# Tuning an antibody against Entomospira thioredoxin

The target, thioredoxin from Entomospira: MVKHLTKETFQAAIDEDKLTMVDFWAEWCGPCRMLGPVLDDIAKTMSDKVSVCKVNTDLEQELAMRYNISSIPCVIYFRKGEALRASLGFKPKENFVKEIDELLGK

The starting antibody Fv: VH: QVQLVQSGSELKKPGASVRISCKASGYTSTDYTLNWVRQAPGQGLEWMGWINGYTGRPTYAQAFTGRFVFSLDTSVNTAYLQINSLEAGDTAVYYCARHDFDTTEPFAYWGQGTLVTVSS VL: QSALTQPPSASGSPGQSVTISCTGTSSDVVLIDLVSWYQQHPGSAPKLIIYEASNRASGVPDRFSGSKSGNTASLTVSGLQAEDEADYYCSSLDLSIGQVFGGGTKLTVL

This is the structural model for those sequences.
């Protein structure tokens, strides 16, 4: 359900026509672990609206550097390779649902 | 409460090195990242980069990829900024700063600043 | 590359309102959404006052407010007081460059 991206799979995921949200996280990050269940729920209940992905910043340092990830968790929304919005820190599901609906024009 | 306490001011000659400390108190596990910010006299704020407090990996802004070294001693909750081969243009106040990840407040905590003066 | 541009100065009389702008490029909507504002008195460290364009930081009086429109974020200080005389910086995360600060605005209370 939630897809874990690598340097090799990242570009294909963000190039999709479907809205893709990518969580940049790390194992040591407490708020990132709190966000995991929220993203799992979104991936399960909103699969028709958004693809949910994660990038482990310790394993994918080049990706973290490319997007200047200096604060985690950081969720970036992509469509057709373009970064559309970013959300920093832990947020409850309602915040992401609002952002998803806004980005989809609803 | 999280507090960041920096080492005292420094007067140095060109070509010397300096090491600034930034000690955290009121530590929590969510405060793993530390940023460094420079402010030359009468000038604005300039982000220098950050160090990951868990892995010890530094990330430097483009302008600071040479003579500037971030390091960390987690056993005493202290981060360090070392500046090598000091130049007159390095005269500035150097701040350490952290985000508050619980409230999402960026740069919510600042050290008091350390003035480094480089003169012949 | 995008940068944040602020006016170098602003002024107002006690009790009035003043607005300070922070402008990025029109293509960098993410930059403006994440703008934070810092107050700095002479000899002191910066203090966070606004984050995510419009949220007040903990303990900041409600006479400080932030807004955004297009590629511009704005800080408004209403009910201007003598202690509001300070330098004000906007800042944000630019996904292509990293953290950026505006050049600062010196606010004078007349």
């Amino acid at each position: 359900m939630v897809k874990h991206l690598t340097k090799e799979t990242f570009q294909a995921a963000i190039d999709e026509d479907k809205l893709t949200m990518v969580d940049f996280w790390a194992e040591w990050c407490g708020p990132c672990r709190m966000l995991g269940p929220v993203l799992d729920d979104i991936a399960k209940t909103m699969s028709d609206k958004v693809s949910v992905c994660k990038v482990n910043t310790d394993l994918e340092q080049e990706l973290a550097m490319r997007y200047n990830i200096s604060s985690i968790p950081c969720v970036i929304y992509f469509r057709k390779g373009e970064a559309l919005r970013a959300s920093l820190g832990f947020k409850p599901k309602e915040n992401f649902v609002k952002e998803i609906d806004e980005l989809l024009g609803k | 409460q999280v507090q960041l306490v920096q080492s005292g001011s420094e007067l140095k000659k060109p070509g010397a090195s300096v090491r600034i400390s930034c000690k955290a108190s009121g530590y929590t596990s969510t405060d793993y990242t530390l940023n460094w910010v420079r402010q030359a006299p009468g000038q604005g704020l300039e982000w220098m980069g950050w160090i990951n407090g868990y892995t010890g990996r530094p990330t430097y802004a483009q302008a600071f990829t040479g003579r500037f070294v971030f390091s960390l001693d987690t056993s005493v909750n202290t981060a360090y900024l070392q500046i090598n081969s000091l130049e007159a243009g390095d005269t500035a106040v150097y701040y350490c700063a952290r985000h508050d990840f619980d409230t999402t407040e960026p740069f919510a905590y600042w050290g008091q600043g350390t003035l480094v003066t480089v003169s012949s | 590359q995008s940068a944040l541009t602020q006016p170098p100065s602003a002024s107002g009389s006690p009790g009035q309102s003043v607005t300070i702008s922070c402008t990025g490029t029109s293509s960098d909507v993410v930059l403006i959404d994440l703008v934070s504002w810092y107050q700095q008195h002479p000899g002191s460290a910066p203090k966070l006052i606004i984050y995510e364009a419009s949220n007040r930081a903990s303990g900041v009086p409600d006479r400080f407010s932030g807004s955004k429109s297009g590629n511009t974020a704005s800080l408004t200080v209403s009910g201007l007081q003598a202690e509001d005389e300070a330098d004000y910086y906007c800042s944000s995360l630019d996904l292509s460059i990293g953290q950026v600060f505006g050049g600062g605005t010196k606010l004078t209370v007349l």

The site spans the target's loops around W28 and N68–I72, the stretch from A83 to K91, and nearby residues such as Q61 and I76. Antibody residues are marked HC (heavy chain) or LC (light chain) and numbered sequentially along each chain. Unmarked residues belong to the target.

All structures and binding changes here come from computation, not experiment. Each mutant is built on and compared with the best design so far, the incumbent.

## 1. HC R57G + LC E52L

HC R57 rests against Q61, while LC E52 forms a salt bridge with K91. Next to the starting design, this mutant is predicted to bind far worse. It has no reliable pose, and either lost interaction could be responsible.

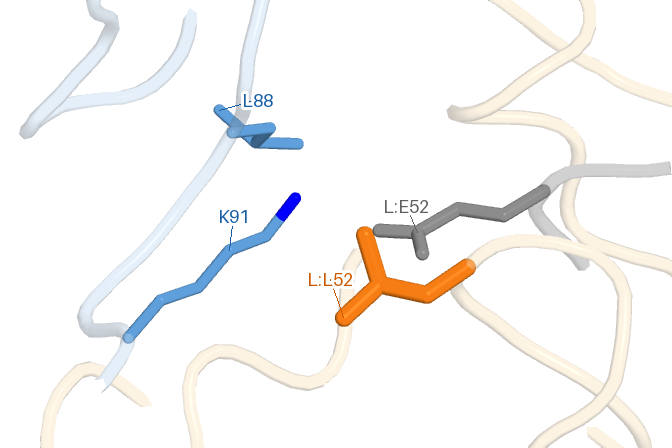
LC E52L near L88 and K91, with the old side chain gray, the new one orange and target residues blue. Only one of the repeated predictions is pictured each time, with dashes for its possible hydrogen bonds; the text goes by what most predictions agree on, which may be fewer bonds.

## 2. LC D33H

LC D33, in CDR-L1, only grazes R85. The antibody bearing histidine is modelled to engage the target more tightly and becomes the incumbent. LC H33 lies against R85 and hydrogen-bonds to it, suggesting that a ring in close contact is worth more than a poorly placed negative charge.

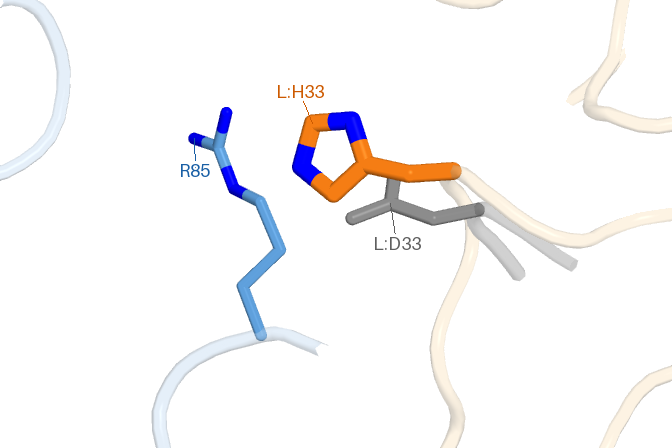
LC D33H beside R85.

## 3. HC F101Y

HC F101, in CDR-H3, sits against P31. Tyrosine seems to diminish predicted affinity. The new ring only skims P31 and I72, perhaps shifting to accommodate its hydroxyl.

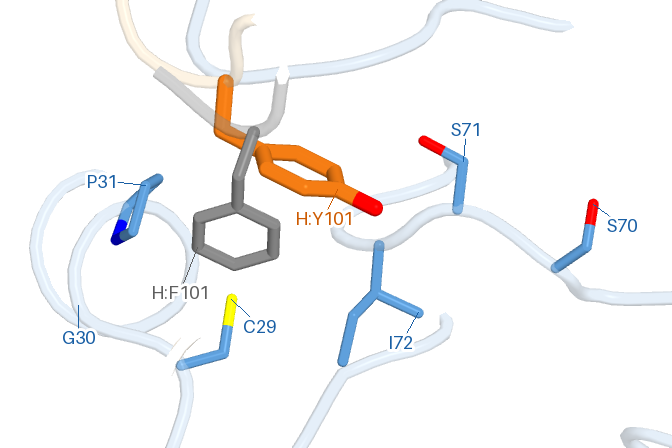
HC F101Y near P31 and I72.

## 4. HC R57D

In the incumbent, HC R57 of CDR-H2 leans on Q61 and hydrogen-bonds to it. Introduce aspartate and you get a steep decline in computed binding. No dependable pose emerges, but a short acid is probably a poor replacement for arginine's reach and positive charge.

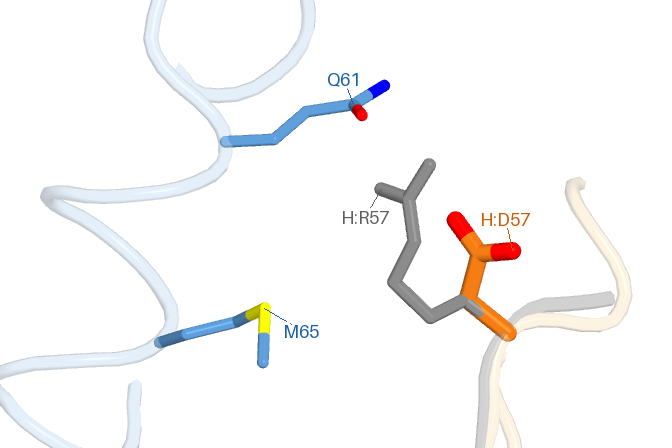
HC R57D near Q61 and M65, with the mutant overlaid on the earlier pose.

## 5. HC R57E + HC F101Y

These substitutions replace the residues touching Q61 and P31, respectively. Compared with the incumbent, the mutant is predicted to bind far worse, and its placement is uncertain. HC F101Y alone costs less, so glutamate probably adds to the damage despite being longer than aspartate.

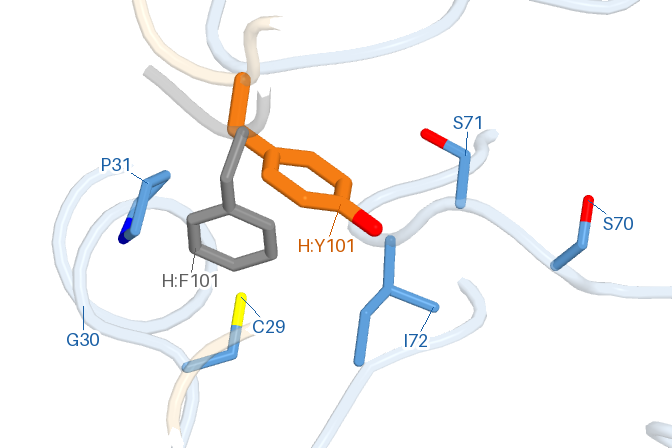
HC F101Y of the double mutant, near P31 and I72.

## 6. HC Y54A

HC Y54, in CDR-H2, lies against W28. The alanine version is expected to hold the target less tightly. It still touches W28, though a methyl group presumably offers less surface than a ring. Elsewhere, LC L95 loses contact with I76.

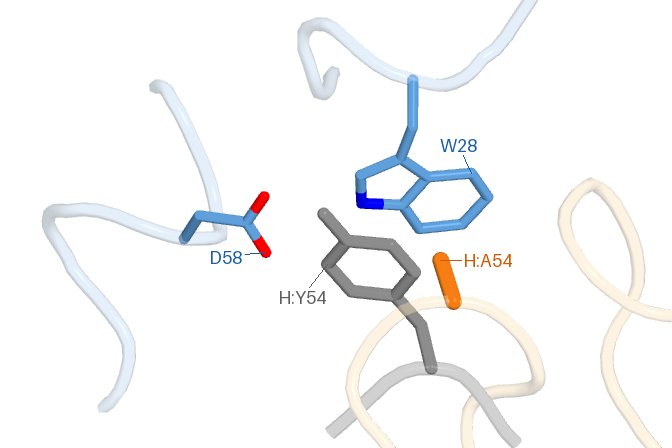
HC Y54A near W28 and D58.

## 7. LC H33Y

LC H33 meets R85 through both packing and a hydrogen bond. Tyrosine appears to leave predicted affinity about intact, so histidine stays. The packing survives without the hydrogen bond, hinting that the ring is what matters.

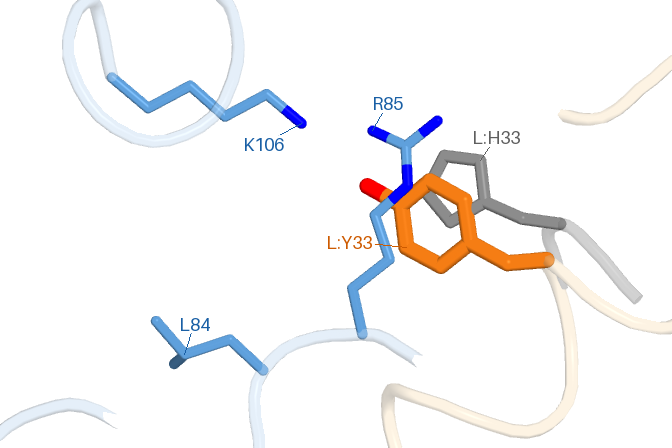
LC H33Y near L84, R85 and K106.

## 8. HC F101H

HC F101 contacts P31. Put histidine there and the result is a decline in computed binding. It leaves P31 and merely brushes I72, although LC H33 gains a hydrogen bond to the A86 backbone. Together with the tyrosine result, this suggests the proline prefers a nonpolar partner.

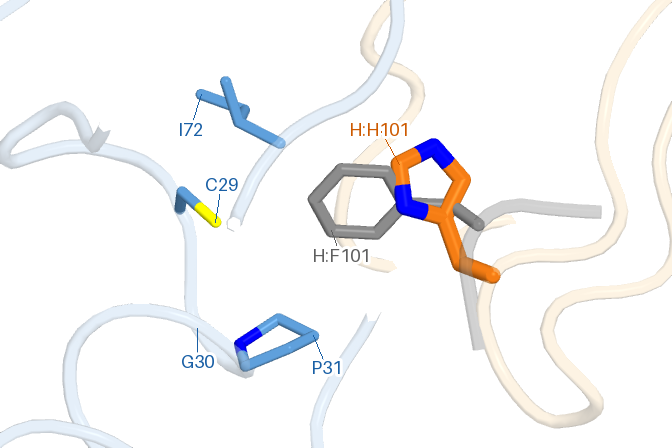
HC F101H near C29, G30, P31 and I72.

## 9. HC Y54L

Leucine replaces the tyrosine lying against W28. Relative to the incumbent, this mutant binds far worse in the model. The W28 contact persists, and LC H33 again bonds to the A86 backbone. A branched side chain may fit the flat indole poorly, but the contacts do not explain why leucine fares worse than alanine.

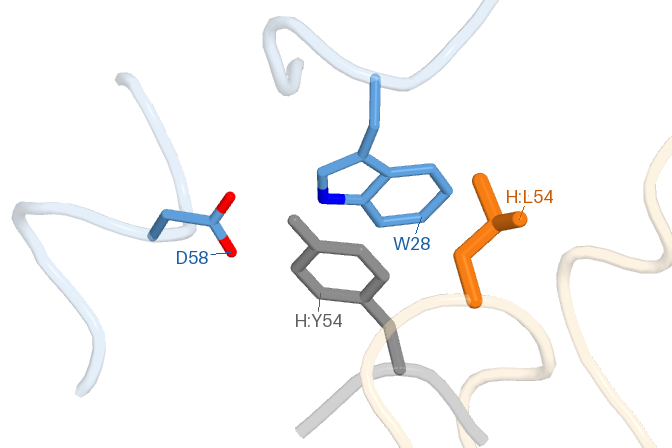
HC Y54L near W28 and D58.

## 10. LC L95I

LC L95, in CDR-L3, nestles against I76 and makes a backbone hydrogen bond with N68. The antibody bearing isoleucine is predicted to engage the target much less tightly. It keeps that bond but trades I76 for Y67, while LC H33 picks up the A86 backbone bond. Branching closer to the backbone may leave I76 out of reach.

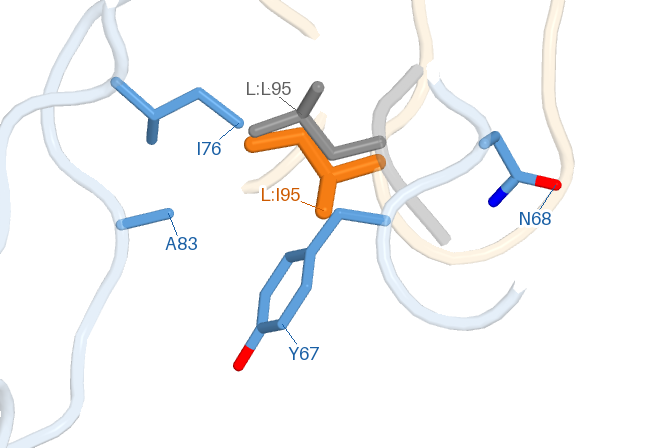
LC L95I among Y67, N68, I76 and A83.

## 11. HC T33S

HC T33, in CDR-H1, rests on S70. Serine seems to leave computed affinity roughly unchanged, and threonine stays. The S70 contact becomes faint, so threonine's methyl group probably contributes little.

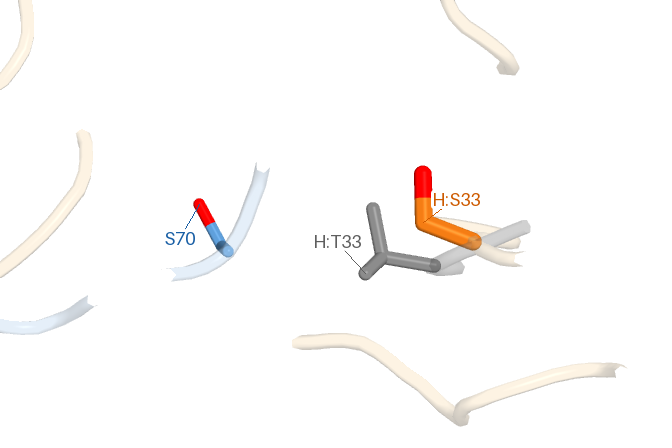
HC T33S beside S70.

## 12. LC V29P + LC Q99W

LC V29, in CDR-L1, grazes A83, while LC Q99, in CDR-L3, has no consistent target partner. Make both substitutions and you get an improvement in predicted binding, and a new incumbent.

The tryptophan hydrogen-bonds to S70 and leans on L88, and the proline lightly touches A83 and L84. LC V30 gains contact with A83, while HC R57 loses its hydrogen bond to Q61. Tryptophan may fill a gap and proline may steady its loop, but neither is tested alone.

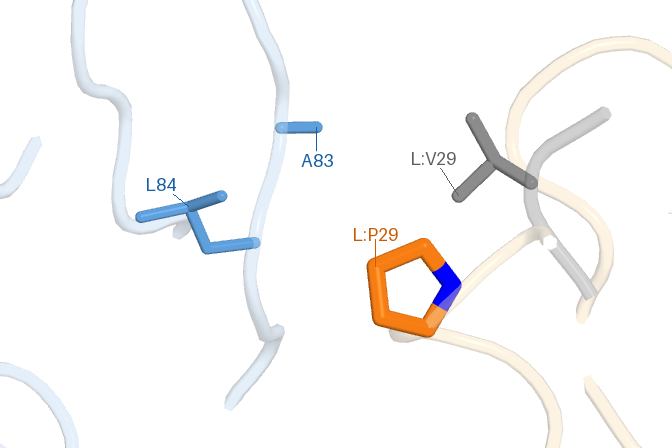
LC V29P near A83 and L84, with the previous antibody overlaid on the new pose.

## 13. HC T104L + LC P29M

HC T104, in CDR-H3, sits against G89, and LC P29 skims A83 and L84. Next to the incumbent, this mutant is expected to bind far worse.

Leucine reaches L88, G89 and K91, and HC R57 regains its Q61 bond. But methionine finds no lasting partner, LC V30 loses A83 and R85, and LC L34 loses A86. The loosening of CDR-L1 may outweigh the gains, and either substitution could cause it.

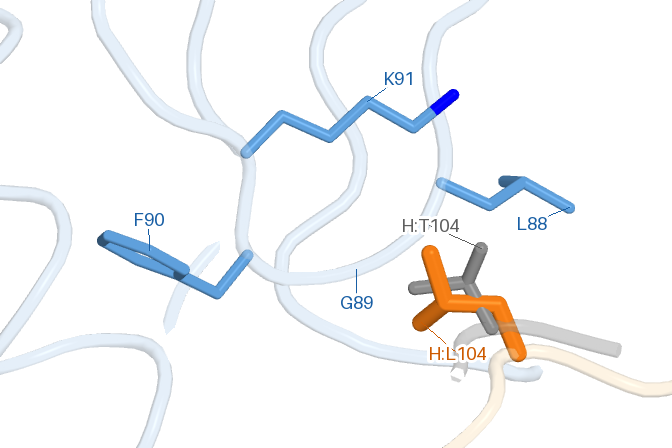
HC T104L near L88, G89, F90 and K91.

## 14. HC W50E

HC W50, in CDR-H2, presses on S70. With glutamate there, the antibody is modelled to hold the target far less tightly. There is no trustworthy pose to inspect, but the swap plausibly removes a broad packing surface and buries a charge.

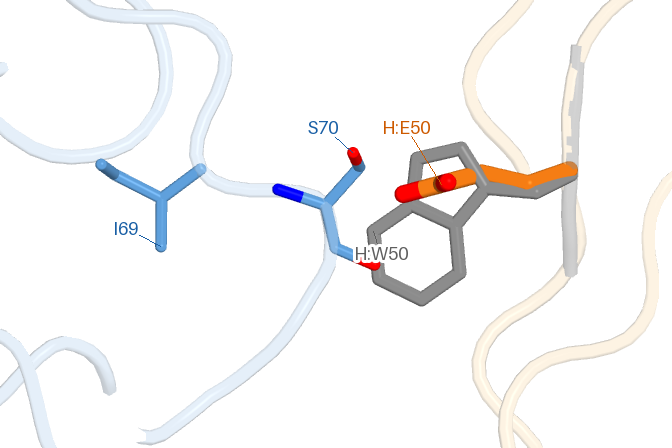
HC W50E near I69 and S70, with the mutant overlaid on the earlier pose.

## 15. LC P29L

LC P29 makes glancing contact with A83 and L84. Leucine appears to lower predicted affinity. It never settles against the target, LC V30 loses A83, and HC N52 loses W28, although HC R57 recovers its Q61 bond. Proline may help by shaping the loop for its neighbor.

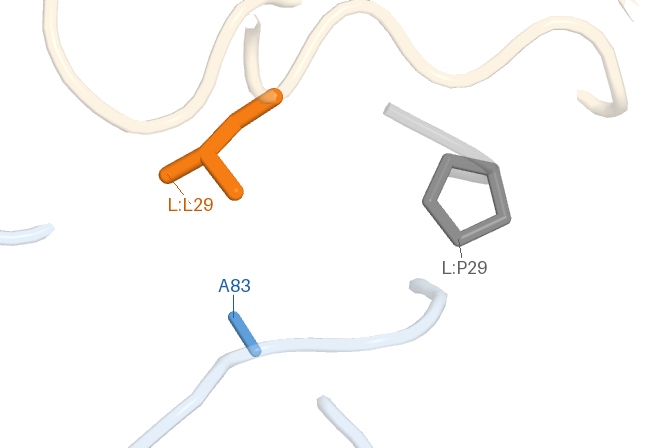
LC P29L near A83, with the previous antibody overlaid on the new pose.

## 16. HC Y54H

HC Y54 is still lying against W28. Swap in histidine and computed binding improves, making this the incumbent.

Histidine keeps the W28 contact. HC D31 now also meets W28 and hydrogen-bonds to the G30 backbone, and HC T33 bonds to the S70 backbone. In exchange, HC N52 leaves W28 and LC W99 loses its hydrogen bond to S70. Unlike alanine or leucine, histidine preserves a flat ring, and being smaller than tyrosine may let CDR-H1 move closer.

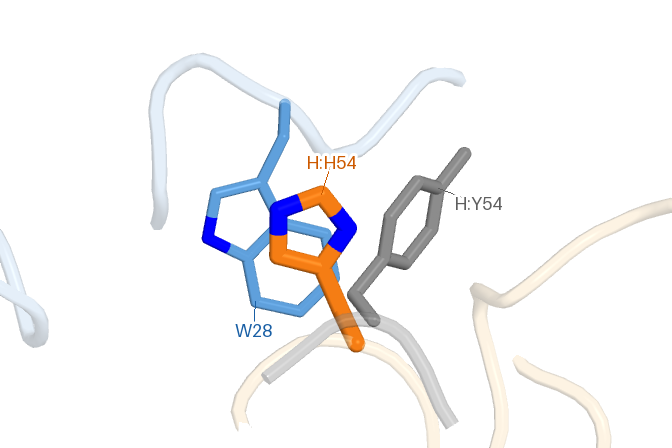
HC Y54H beside W28.

## What this target wants

The best design overall: VH: QVQLVQSGSELKKPGASVRISCKASGYTSTDYTLNWVRQAPGQGLEWMGWINGHTGRPTYAQAFTGRFVFSLDTSVNTAYLQINSLEAGDTAVYYCARHDFDTTEPFAYWGQGTLVTVSS VL: QSALTQPPSASGSPGQSVTISCTGTSSDPVLIHLVSWYQQHPGSAPKLIIYEASNRASGVPDRFSGSKSGNTASLTVSGLQAEDEADYYCSSLDLSIGWVFGGGTKLTVL

It carries HC Y54H + LC V29P + LC D33H + LC Q99W. Its interface is modelled with confidence, and it is predicted to bind far better than the start.

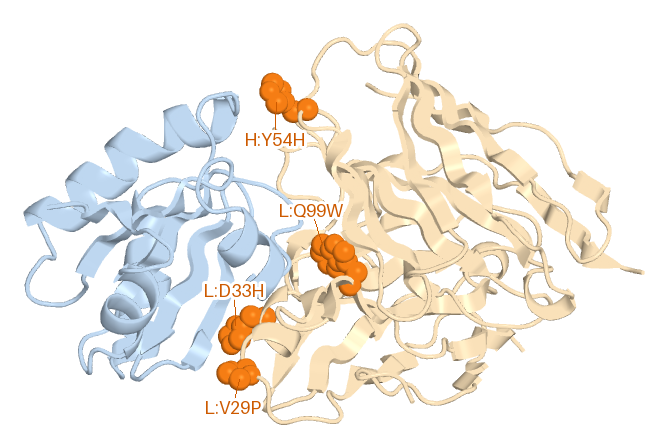
The final complex, with the target pale blue, the antibody pale orange and substituted side chains as orange spheres.

On the heavy chain, the predictions favor rings: a compact one at HC 54 against W28, tryptophan at HC 50 across N68–S70, and phenylalanine at HC 101, which ends up against W28, S71 and I72. They also favor keeping arginine at HC 57, facing Q61.

On the light chain, they favor histidine or tyrosine at LC 33 against R85, leucine at LC 95 against I76, and the pairing of LC P29 with LC W99. LC V30 and LC L34 provide nonpolar packing along A83–L88, and LC E52 keeps its salt bridge with K91, though none of these three is tested alone.

The predictions argue against acids at HC 50 or HC 57, alanine or leucine at HC 54, more polar rings at HC 101, isoleucine at LC 95, and longer, flexible side chains in place of LC P29.